# Fitting a nanobody to a DUF4926 domain

A cysteine sits on one of the target's strands, with a glutamine two places before it and a spread of valines and isoleucines nearby. This surface belongs to a DUF4926 domain-containing protein from Cyanobacteriota, and our binder is a 123-residue nanobody. Every structure here is predicted, and every binding verdict is computed from those models rather than measured.

Target sequence: MSRVSDRPQTAVPSACHIQLAEVMELNDPNQAWQVRSGTVVLCRIVDGVQQCFFTAHAGEVIFGVPTQDSELVAIAIEPATITAIS

Starting nanobody: EVQLVESGGGLVQPGRSLTLSCAASGFTVSDKIMGWYRQAPGKQRELVAAIMDDDKYYADSVKGRFTISRDNAKNSIYLQMNSLRPEDTALYYCAIFLPTSGSGPSSKIRTYWGQGTQVTVSS

Predicted complex (target, then binder):
Amino acid sequence: MSRVSDRPQTAVPSACHIQLAEVMELNDPNQAWQVRSGTVVLCRIVDGVQQCFFTAHAGEVIFGVPTQDSELVAIAIEPATITAIS
Amino acid sequence: EVQLVESGGGLVQPGRSLTLSCAASGFTVSDKIMGWYRQAPGKQRELVAAIMDDDKYYADSVKGRFTISRDNAKNSIYLQMNSLRPEDTALYYCAIFLPTSGSGPSSKIRTYWGQGTQVTVSS
Repeated sequence: MSRVSDRPQTAVPSACHIQLAEVMELNDPNQAWQVRSGTVVLCRIVDGVQQCFFTAHAGEVIFGVPTQDSELVAIAIEPATITAIS
Repeated sequence: EVQLVESGGGLVQPGRSLTLSCAASGFTVSDKIMGWYRQAPGKQRELVAAIMDDDKYYADSVKGRFTISRDNAKNSIYLQMNSLRPEDTALYYCAIFLPTSGSGPSSKIRTYWGQGTQVTVSS
């Protein structure tokens, strides 16, 4: 006898469509995103100097961080769609 | 002044190889996000390969056939294209992504493009 959930819980993901070279800020440590399509590069900006360290592809998850000493951004190197994870 | 100059395109038969070069000036290529893009007639410009430090990314359509590389001493990036197919026919562009003003996430990232070099693969 199978157990049946009596109510689905669905969140409607917020989708962001990021054009080539557009920038998305990752300044909320409680917010994560999943790459649905395209490619983004994670970069830290310190004193106006861009330091890029990770390439995120479809299926990968990226997390925000606090921006006290630096800023974290995602840069689309091709058109990308990312969705918020609740 | 940021400048990118591509070279190495040409007309080749299917199955042959070409090497594209992109010479940069006005910035150093080390530690930058740079890439090769292509645009075929009637299609949108698409990413072919990108390089960041030693990390490399390839579009699925070119994996195993194309190799991106960087030579910091010559301030250049390259695209080695092997096993060329008619579907690879396109204008190939070198690109870099840089902030356009100030610092911080509100600054626009500007893409700087070269003039492109034509690759034509035809029997």

Numbering runs sequentially along each chain, not by an antibody scheme. Each variant is compared with the parent sequence, meaning the best design so far.

## 1. I33M, Y57W, P105N and I109L

Q: Does this combination weaken or strengthen the binder's association with the target?

A: It weakens the predicted association sharply. In the parent sequence, I33 in CDR1 rests on the target's V41 and C52, and Y57 in CDR2 on its H57. In CDR3, P105 meets target E71, while I109 covers A21, V23 and I75. The variant cannot be placed reliably, and no single edit can take the blame.

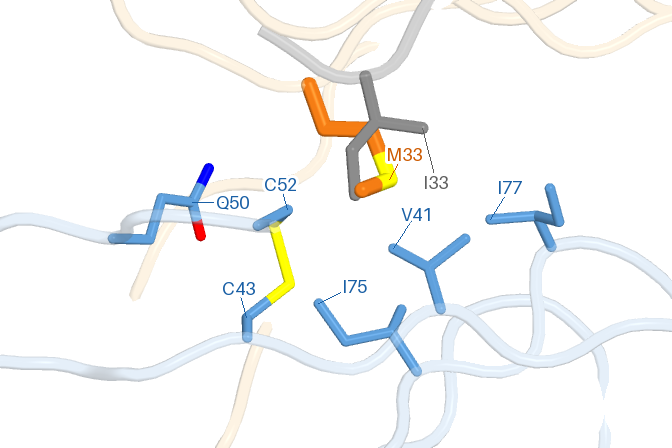
I33M, with the old side chain gray, the new one orange, and target residues including V41, C52 and I77 blue. In every panel, a dashed line is a polar contact in that particular model; the discussion ignores those that don't recur across predictions.

## 2. M52G, F97S, G104S and P105K

Q: What's the binding verdict on this set?

A: Unfavorable: much weaker predicted binding. The binder's M52, in CDR2, lies against target V41, C52, F53 and F54, and its F97, in CDR3, against L20, A21 and I77. Glycine and serine strip away much of that nonpolar surface. This could explain the lack of a dependable pose, though the two edits near target E71 may contribute.

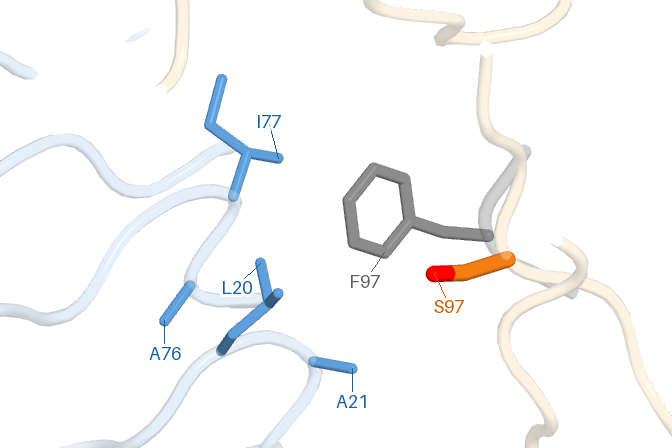
F97S near target L20, A21 and I77, with the variant laid onto the parent's pose.

## 3. F97V

Q: Is F97V something I'd regret ordering, binding-wise?

A: Probably; predicted binding gets far worse. Valine is hydrophobic too, yet the model no longer settles on a convincing complex. Its short, branched side chain likely cannot span target L20, A21 and I77 as the ring does.

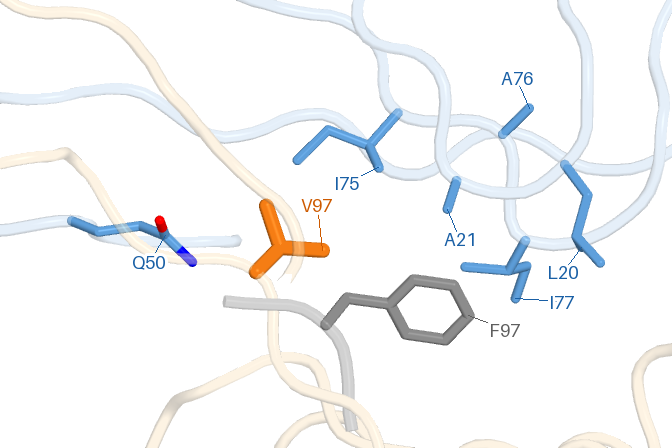
F97V among target L20, A21, I75 and I77.

## 4. F97S

Q: Does F97S alone weaken or strengthen the association?

A: It greatly weakens it in the prediction. Serine offers a small polar group to the same greasy patch, and again no trustworthy pose emerges. Together with valine, this suggests the position needs nonpolar bulk.

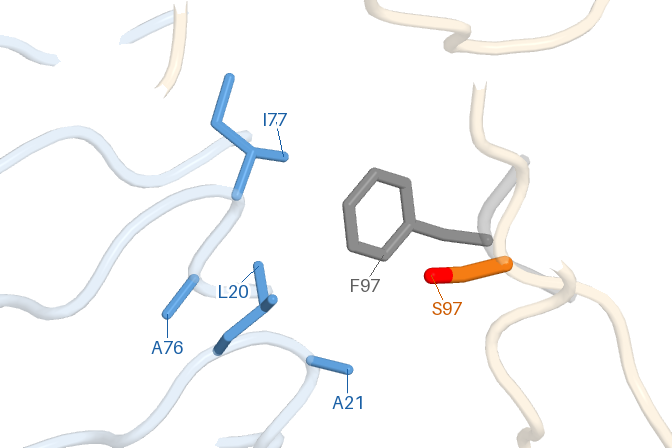
F97S overlaid on the parent's pose, beside target L20, A21, A76 and I77.

## 5. S106T

Q: What's the verdict on S106T?

A: Indifferent: no real change in predicted binding. This CDR3 serine only grazes target E25. Threonine adds a methyl group and brushes I45 and E71 as well, apparently too lightly to matter. The parent sequence stays.

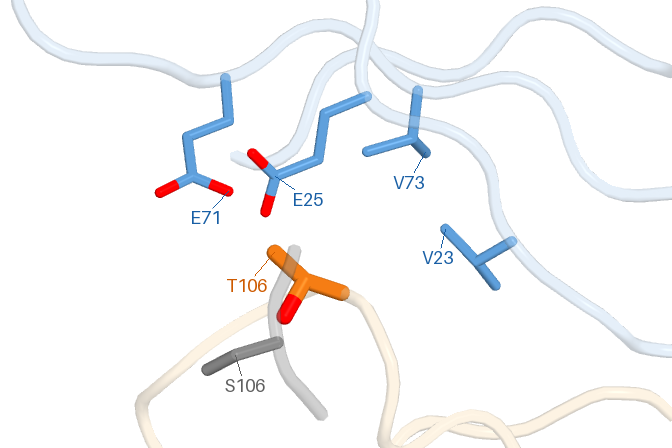
S106T near target V23, E25 and E71.

## 6. I33T, M52G, F97L and P105K

Q: Would I regret ordering these together?

A: Probably; binding is expected to be far worse. The binder's hydrophobic side chains at 33, 52 and 97 all shrink, and lysine replaces the proline beside target E71. Lost packing is a plausible cause, but the pose is uncertain and the edits' effects cannot be separated.

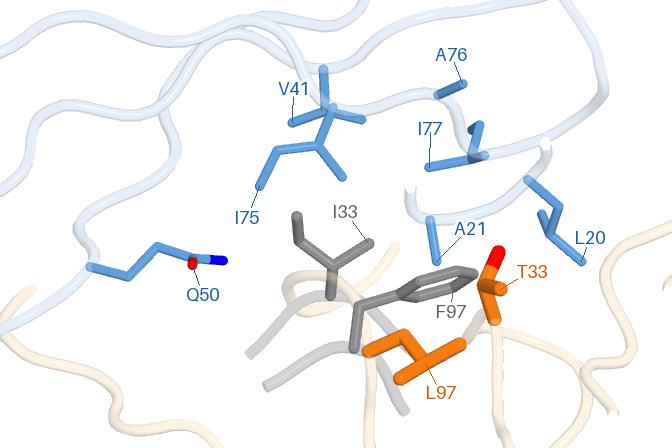
F97L and I33T with target L20, A21, V41 and I77.

## 7. S107G

Q: Does S107G loosen or tighten the binder's hold?

A: Neither, by the prediction. This CDR3 position skims target V23 as either serine or glycine, so the side chain seems to contribute little here. The edit is not kept.

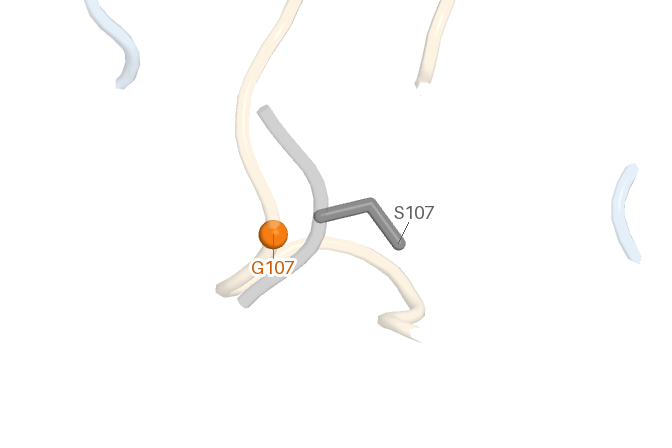
S107G, with no target residue close enough to draw.

## 8. I33E, M52Y, F97I and G104S

Q: How does binding fare with this group?

A: Unfavorably: it is computed to be much weaker, with no reliable pose. Glutamate brings a charge, and tyrosine a rigid ring, to positions that faced target V41 and C52. The binder also loses its F97 ring and a flexible glycine near target I45 and E71. Any of these could hurt.

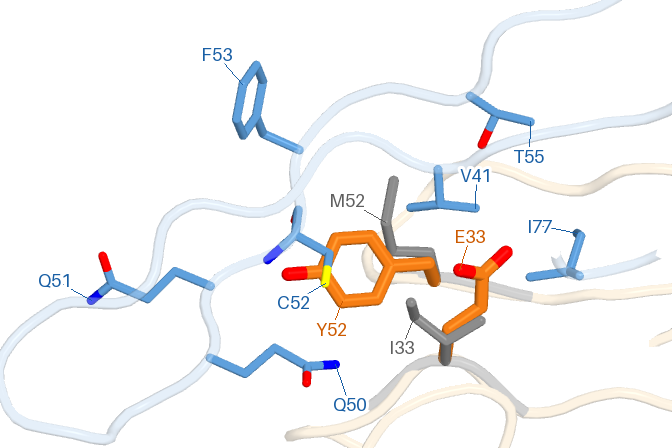
M52Y and I33E laid onto the parent's pose, near target V41, C52 and F53.

## 9. S103T

Q: Is S103T an order I'd regret?

A: Not really; predicted binding is about the same. The CDR3 serine makes glancing contact with target G48, and threonine finds no steady partner, so that contact looks dispensable. The starting design remains the parent sequence.

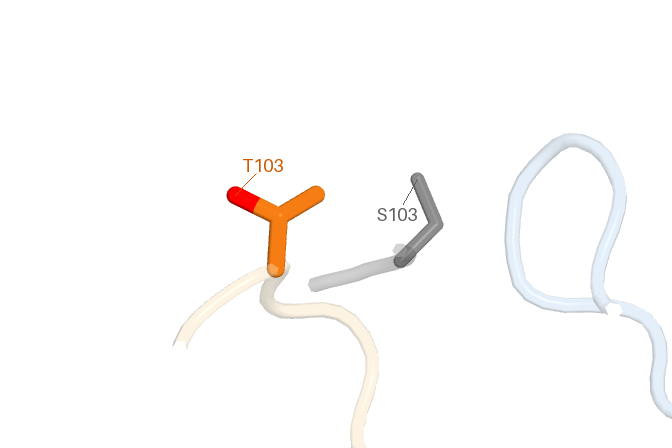
S103T, with the old binder laid onto the new pose and no target residue near enough to draw.

## 10. I109F

Q: Does I109F weaken or strengthen the association?

A: It strengthens the predicted association by a large margin. In CDR3, phenylalanine keeps isoleucine's contacts with target A21, V23 and I75 and also reaches Q50. The broader ring probably covers this mostly nonpolar strand surface more fully, outweighing the contact lost between binder M52 and target F54. I109F joins the parent sequence.

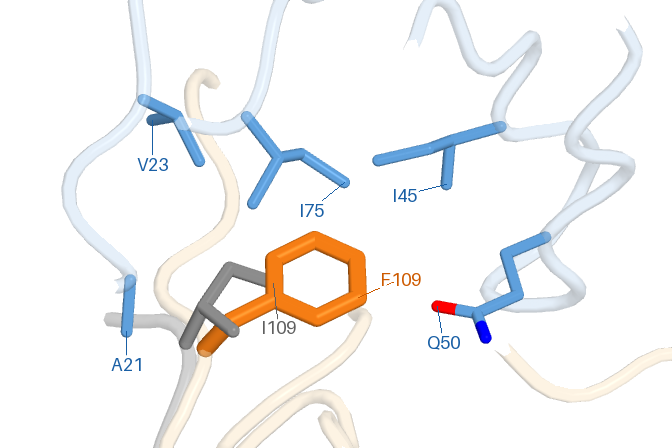
I109F among target A21, V23, I45, Q50 and I75.

## 11. K32Y

Q: What's the binding verdict on K32Y?

A: Favorable: stronger predicted binding. The CDR1 lysine hardly reaches target Q50, whereas tyrosine lies against it. Its neighbors engage too: binder D31 packs against target V49 and forms a backbone-to-backbone hydrogen bond with Q50, and the backbone of binder I33 also bonds to Q50.

Binder Y57 loses a contact with target T55, but a flat ring against the glutamine may help seat CDR1 along the strand. K32Y is carried forward.

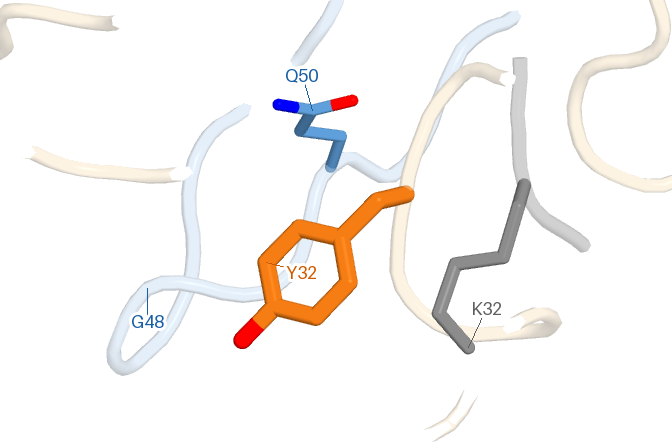
K32Y beside target G48 and Q50.

## 12. I33W

Q: Would I be sorry to have ordered I33W?

A: Probably; modelled binding falls steeply. In the current parent sequence, I33 nestles among target Q50, C52, I75 and I77. Tryptophan yields no credible complex, likely because its double ring is too large for that space.

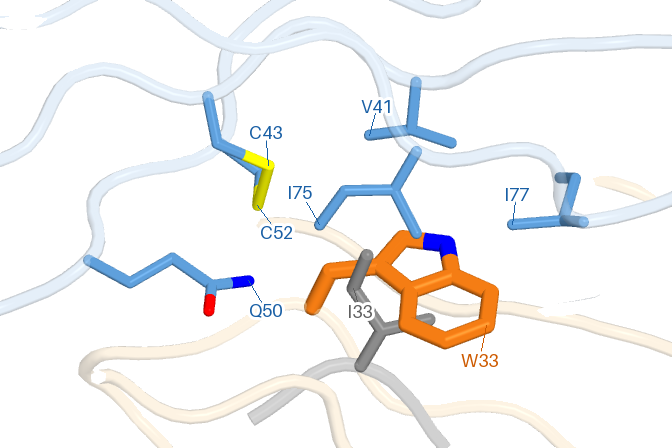
I33W with target Q50, C52, I75 and I77.

## 13. I33S

Q: Does I33S make the association weaker or stronger?

A: Far weaker, according to the model, which cannot place the binder with confidence. Serine could in principle keep the backbone bond to target Q50, but it lacks the carbon bulk to fill in against C52, I75 and I77. Being small enough to fit does not appear sufficient.

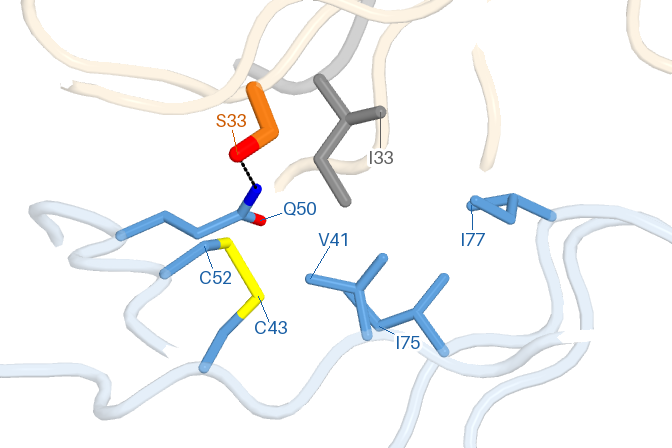
I33S with target V41, Q50, C52 and I77.

## 14. D55L, P105V, S106L and S107A

Q: What's the verdict on this combination?

A: Favorable: binding is predicted to improve. In CDR2, D55 has no steady partner, while leucine settles against target C52, F53 and F54, a natural match for a nonpolar side chain. Nearby, binder D53 gains contact with target Q51.

In CDR3, valine presses on target E71, which P105 only brushes in the current parent sequence. That parent's S106 and S107 both hydrogen-bond to E71; their replacements give up those bonds and touch the target lightly. The new CDR2 packing is a tempting explanation, but no variant isolates it. All four edits are kept.

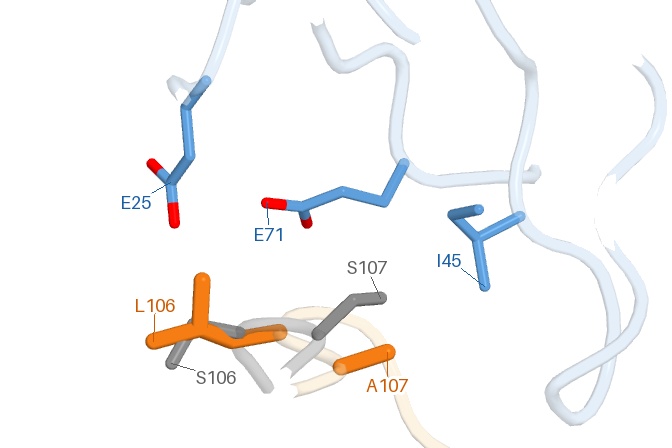
S107A and S106L near target E25, I45 and E71.

## 15. F109Y

Q: Is F109Y something I'd regret ordering?

A: Probably; predicted binding gets worse. Tyrosine holds on to target V23 and Q50 but loses I45 and I75, and binder D53 no longer packs against target Q51. The only chemical addition is a hydroxyl, which may sit poorly near the isoleucines and shift the ring. F109 stays.

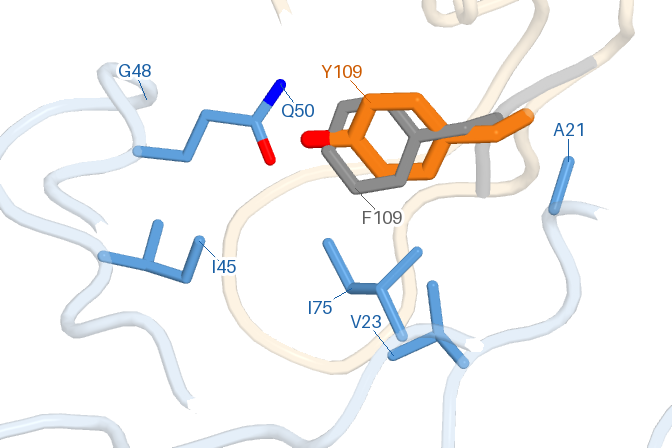
F109Y among target V23, I45, Q50 and I75.

## 16. I33Q

Q: Does I33Q weaken or strengthen the binder's hold?

A: It weakens it severely in the model, leaving no dependable pose. Glutamine is closer to isoleucine in size than serine or tryptophan is, but it ends in a polar amide. Target C52, I75 and I77 probably offer little to compensate that group for leaving water.

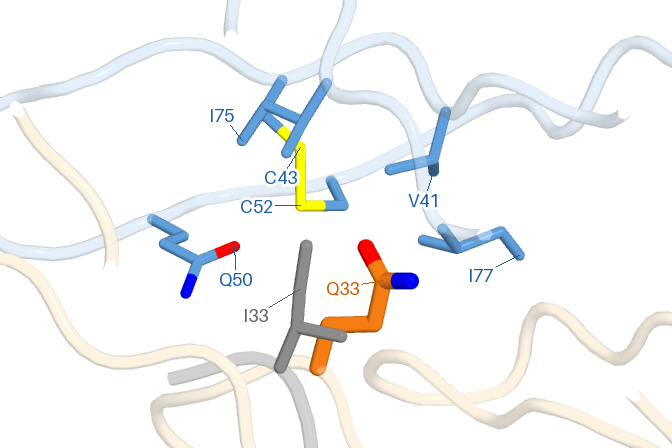
I33Q near target Q50, C52, I75 and I77.

## 17. A50Y, D53F, P99I and V105N

Q: Where does this set leave binding?

A: Much weaker, by the prediction. Some contacts are new: binder Y50 in CDR2 hydrogen-bonds to target T55 and packs against T55 and I77, while I99 in CDR3 meets target C43, I45, Q50 and I75 and bonds to Q50 through its backbone.

However, binder F53 loses aspartate's hold on target Q51 and the C52 backbone, and N105 lets go of target E71. In CDR1, D31 and I33 lose their hydrogen bonds to target Q50, and D31 leaves V49. The added bulk may unseat CDR1, though no one edit can be singled out. None is kept.

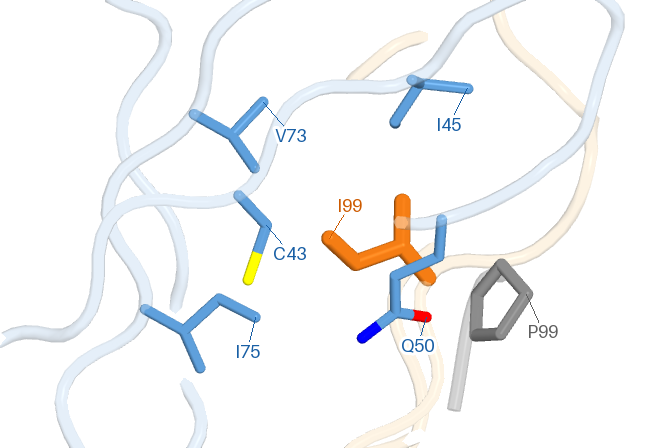
P99I near target C43, I45, Q50 and I75, with the old binder laid onto the new pose.

## 18. S103N

Q: Would I regret ordering S103N?

A: Not really; computed binding is essentially unchanged. Like threonine earlier, asparagine drops the faint contact with target G48 and gains nothing steady. The parent sequence keeps its serine.

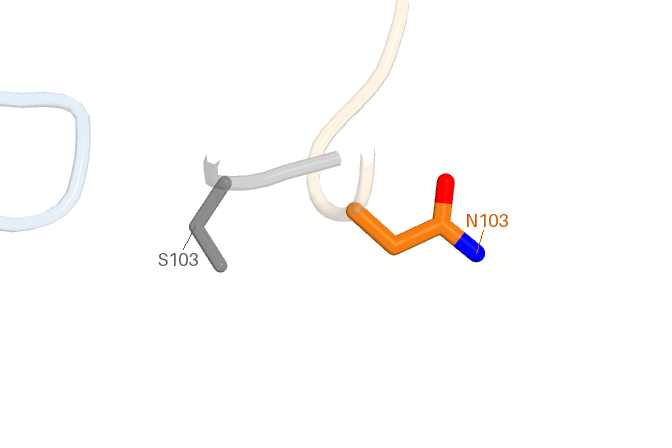
S103N, with the old binder overlaid on the new pose and no target residue within drawing range.

## 19. D53Q

Q: Does D53Q weaken or strengthen the association?

A: It is predicted to do neither. Glutamine still rests on target Q51 but loses the hydrogen bond to the C52 backbone. The contacts don't show why that costs so little. The edit is not carried forward.

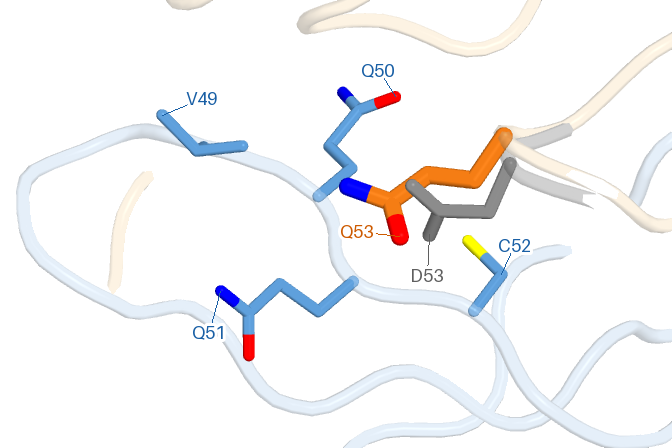
D53Q beside target V49, Q50, Q51 and C52.

## What this target wants from a binder

The best design is variant 14, which carries K32Y, D55L, P105V, S106L, S107A and I109F. Its interface is confidently modelled, and its predicted binding is far better than the starting design's.

Final nanobody: EVQLVESGGGLVQPGRSLTLSCAASGFTVSDYIMGWYRQAPGKQRELVAAIMDDLKYYADSVKGRFTISRDNAKNSIYLQMNSLRPEDTALYYCAIFLPTSGSGVLAKFRTYWGQGTQVTVSS

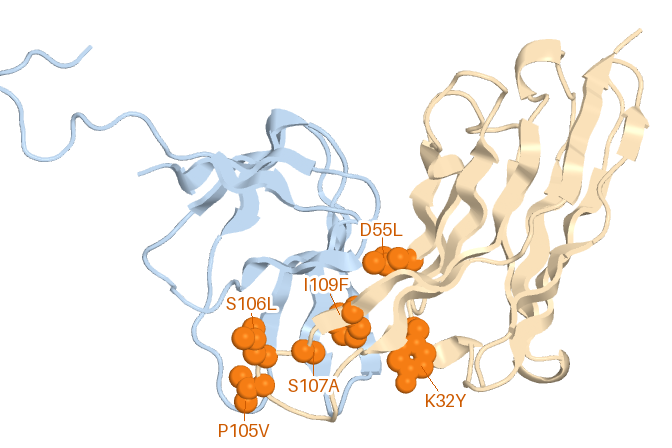
The final complex, with the target pale blue, the binder pale orange and side chains that differ from the start as orange spheres.

The predictions favor well-fitted hydrophobic side chains at binder positions 33, 97 and 109. Isoleucine at 33 suits the space among target C52, I75 and I77. Phenylalanine at 97 covers target L20, A21, I75 and I77, and another at 109 covers V23, I45, Q50 and I75. The framework's Y37, L47 and W113 add contacts around target L20 and I77, though no variant tests them.

Around that core, the models favor tyrosine at binder 32 against target Q50, with the CDR1 backbone hydrogen-bonded to the same glutamine. Binder M52 and L55 supply nonpolar contact around target C52, but neither is tested alone, and L55 is supported only alongside V105, L106 and A107. The modest single edits at 53, 103, 106 and 107 make little difference.

The predictions argue against a polar or oversized side chain at 33, a small one at 97 and a hydroxyl on the ring at 109. They also suggest caution with added bulk that wins new contacts while pulling CDR1 away from target Q50.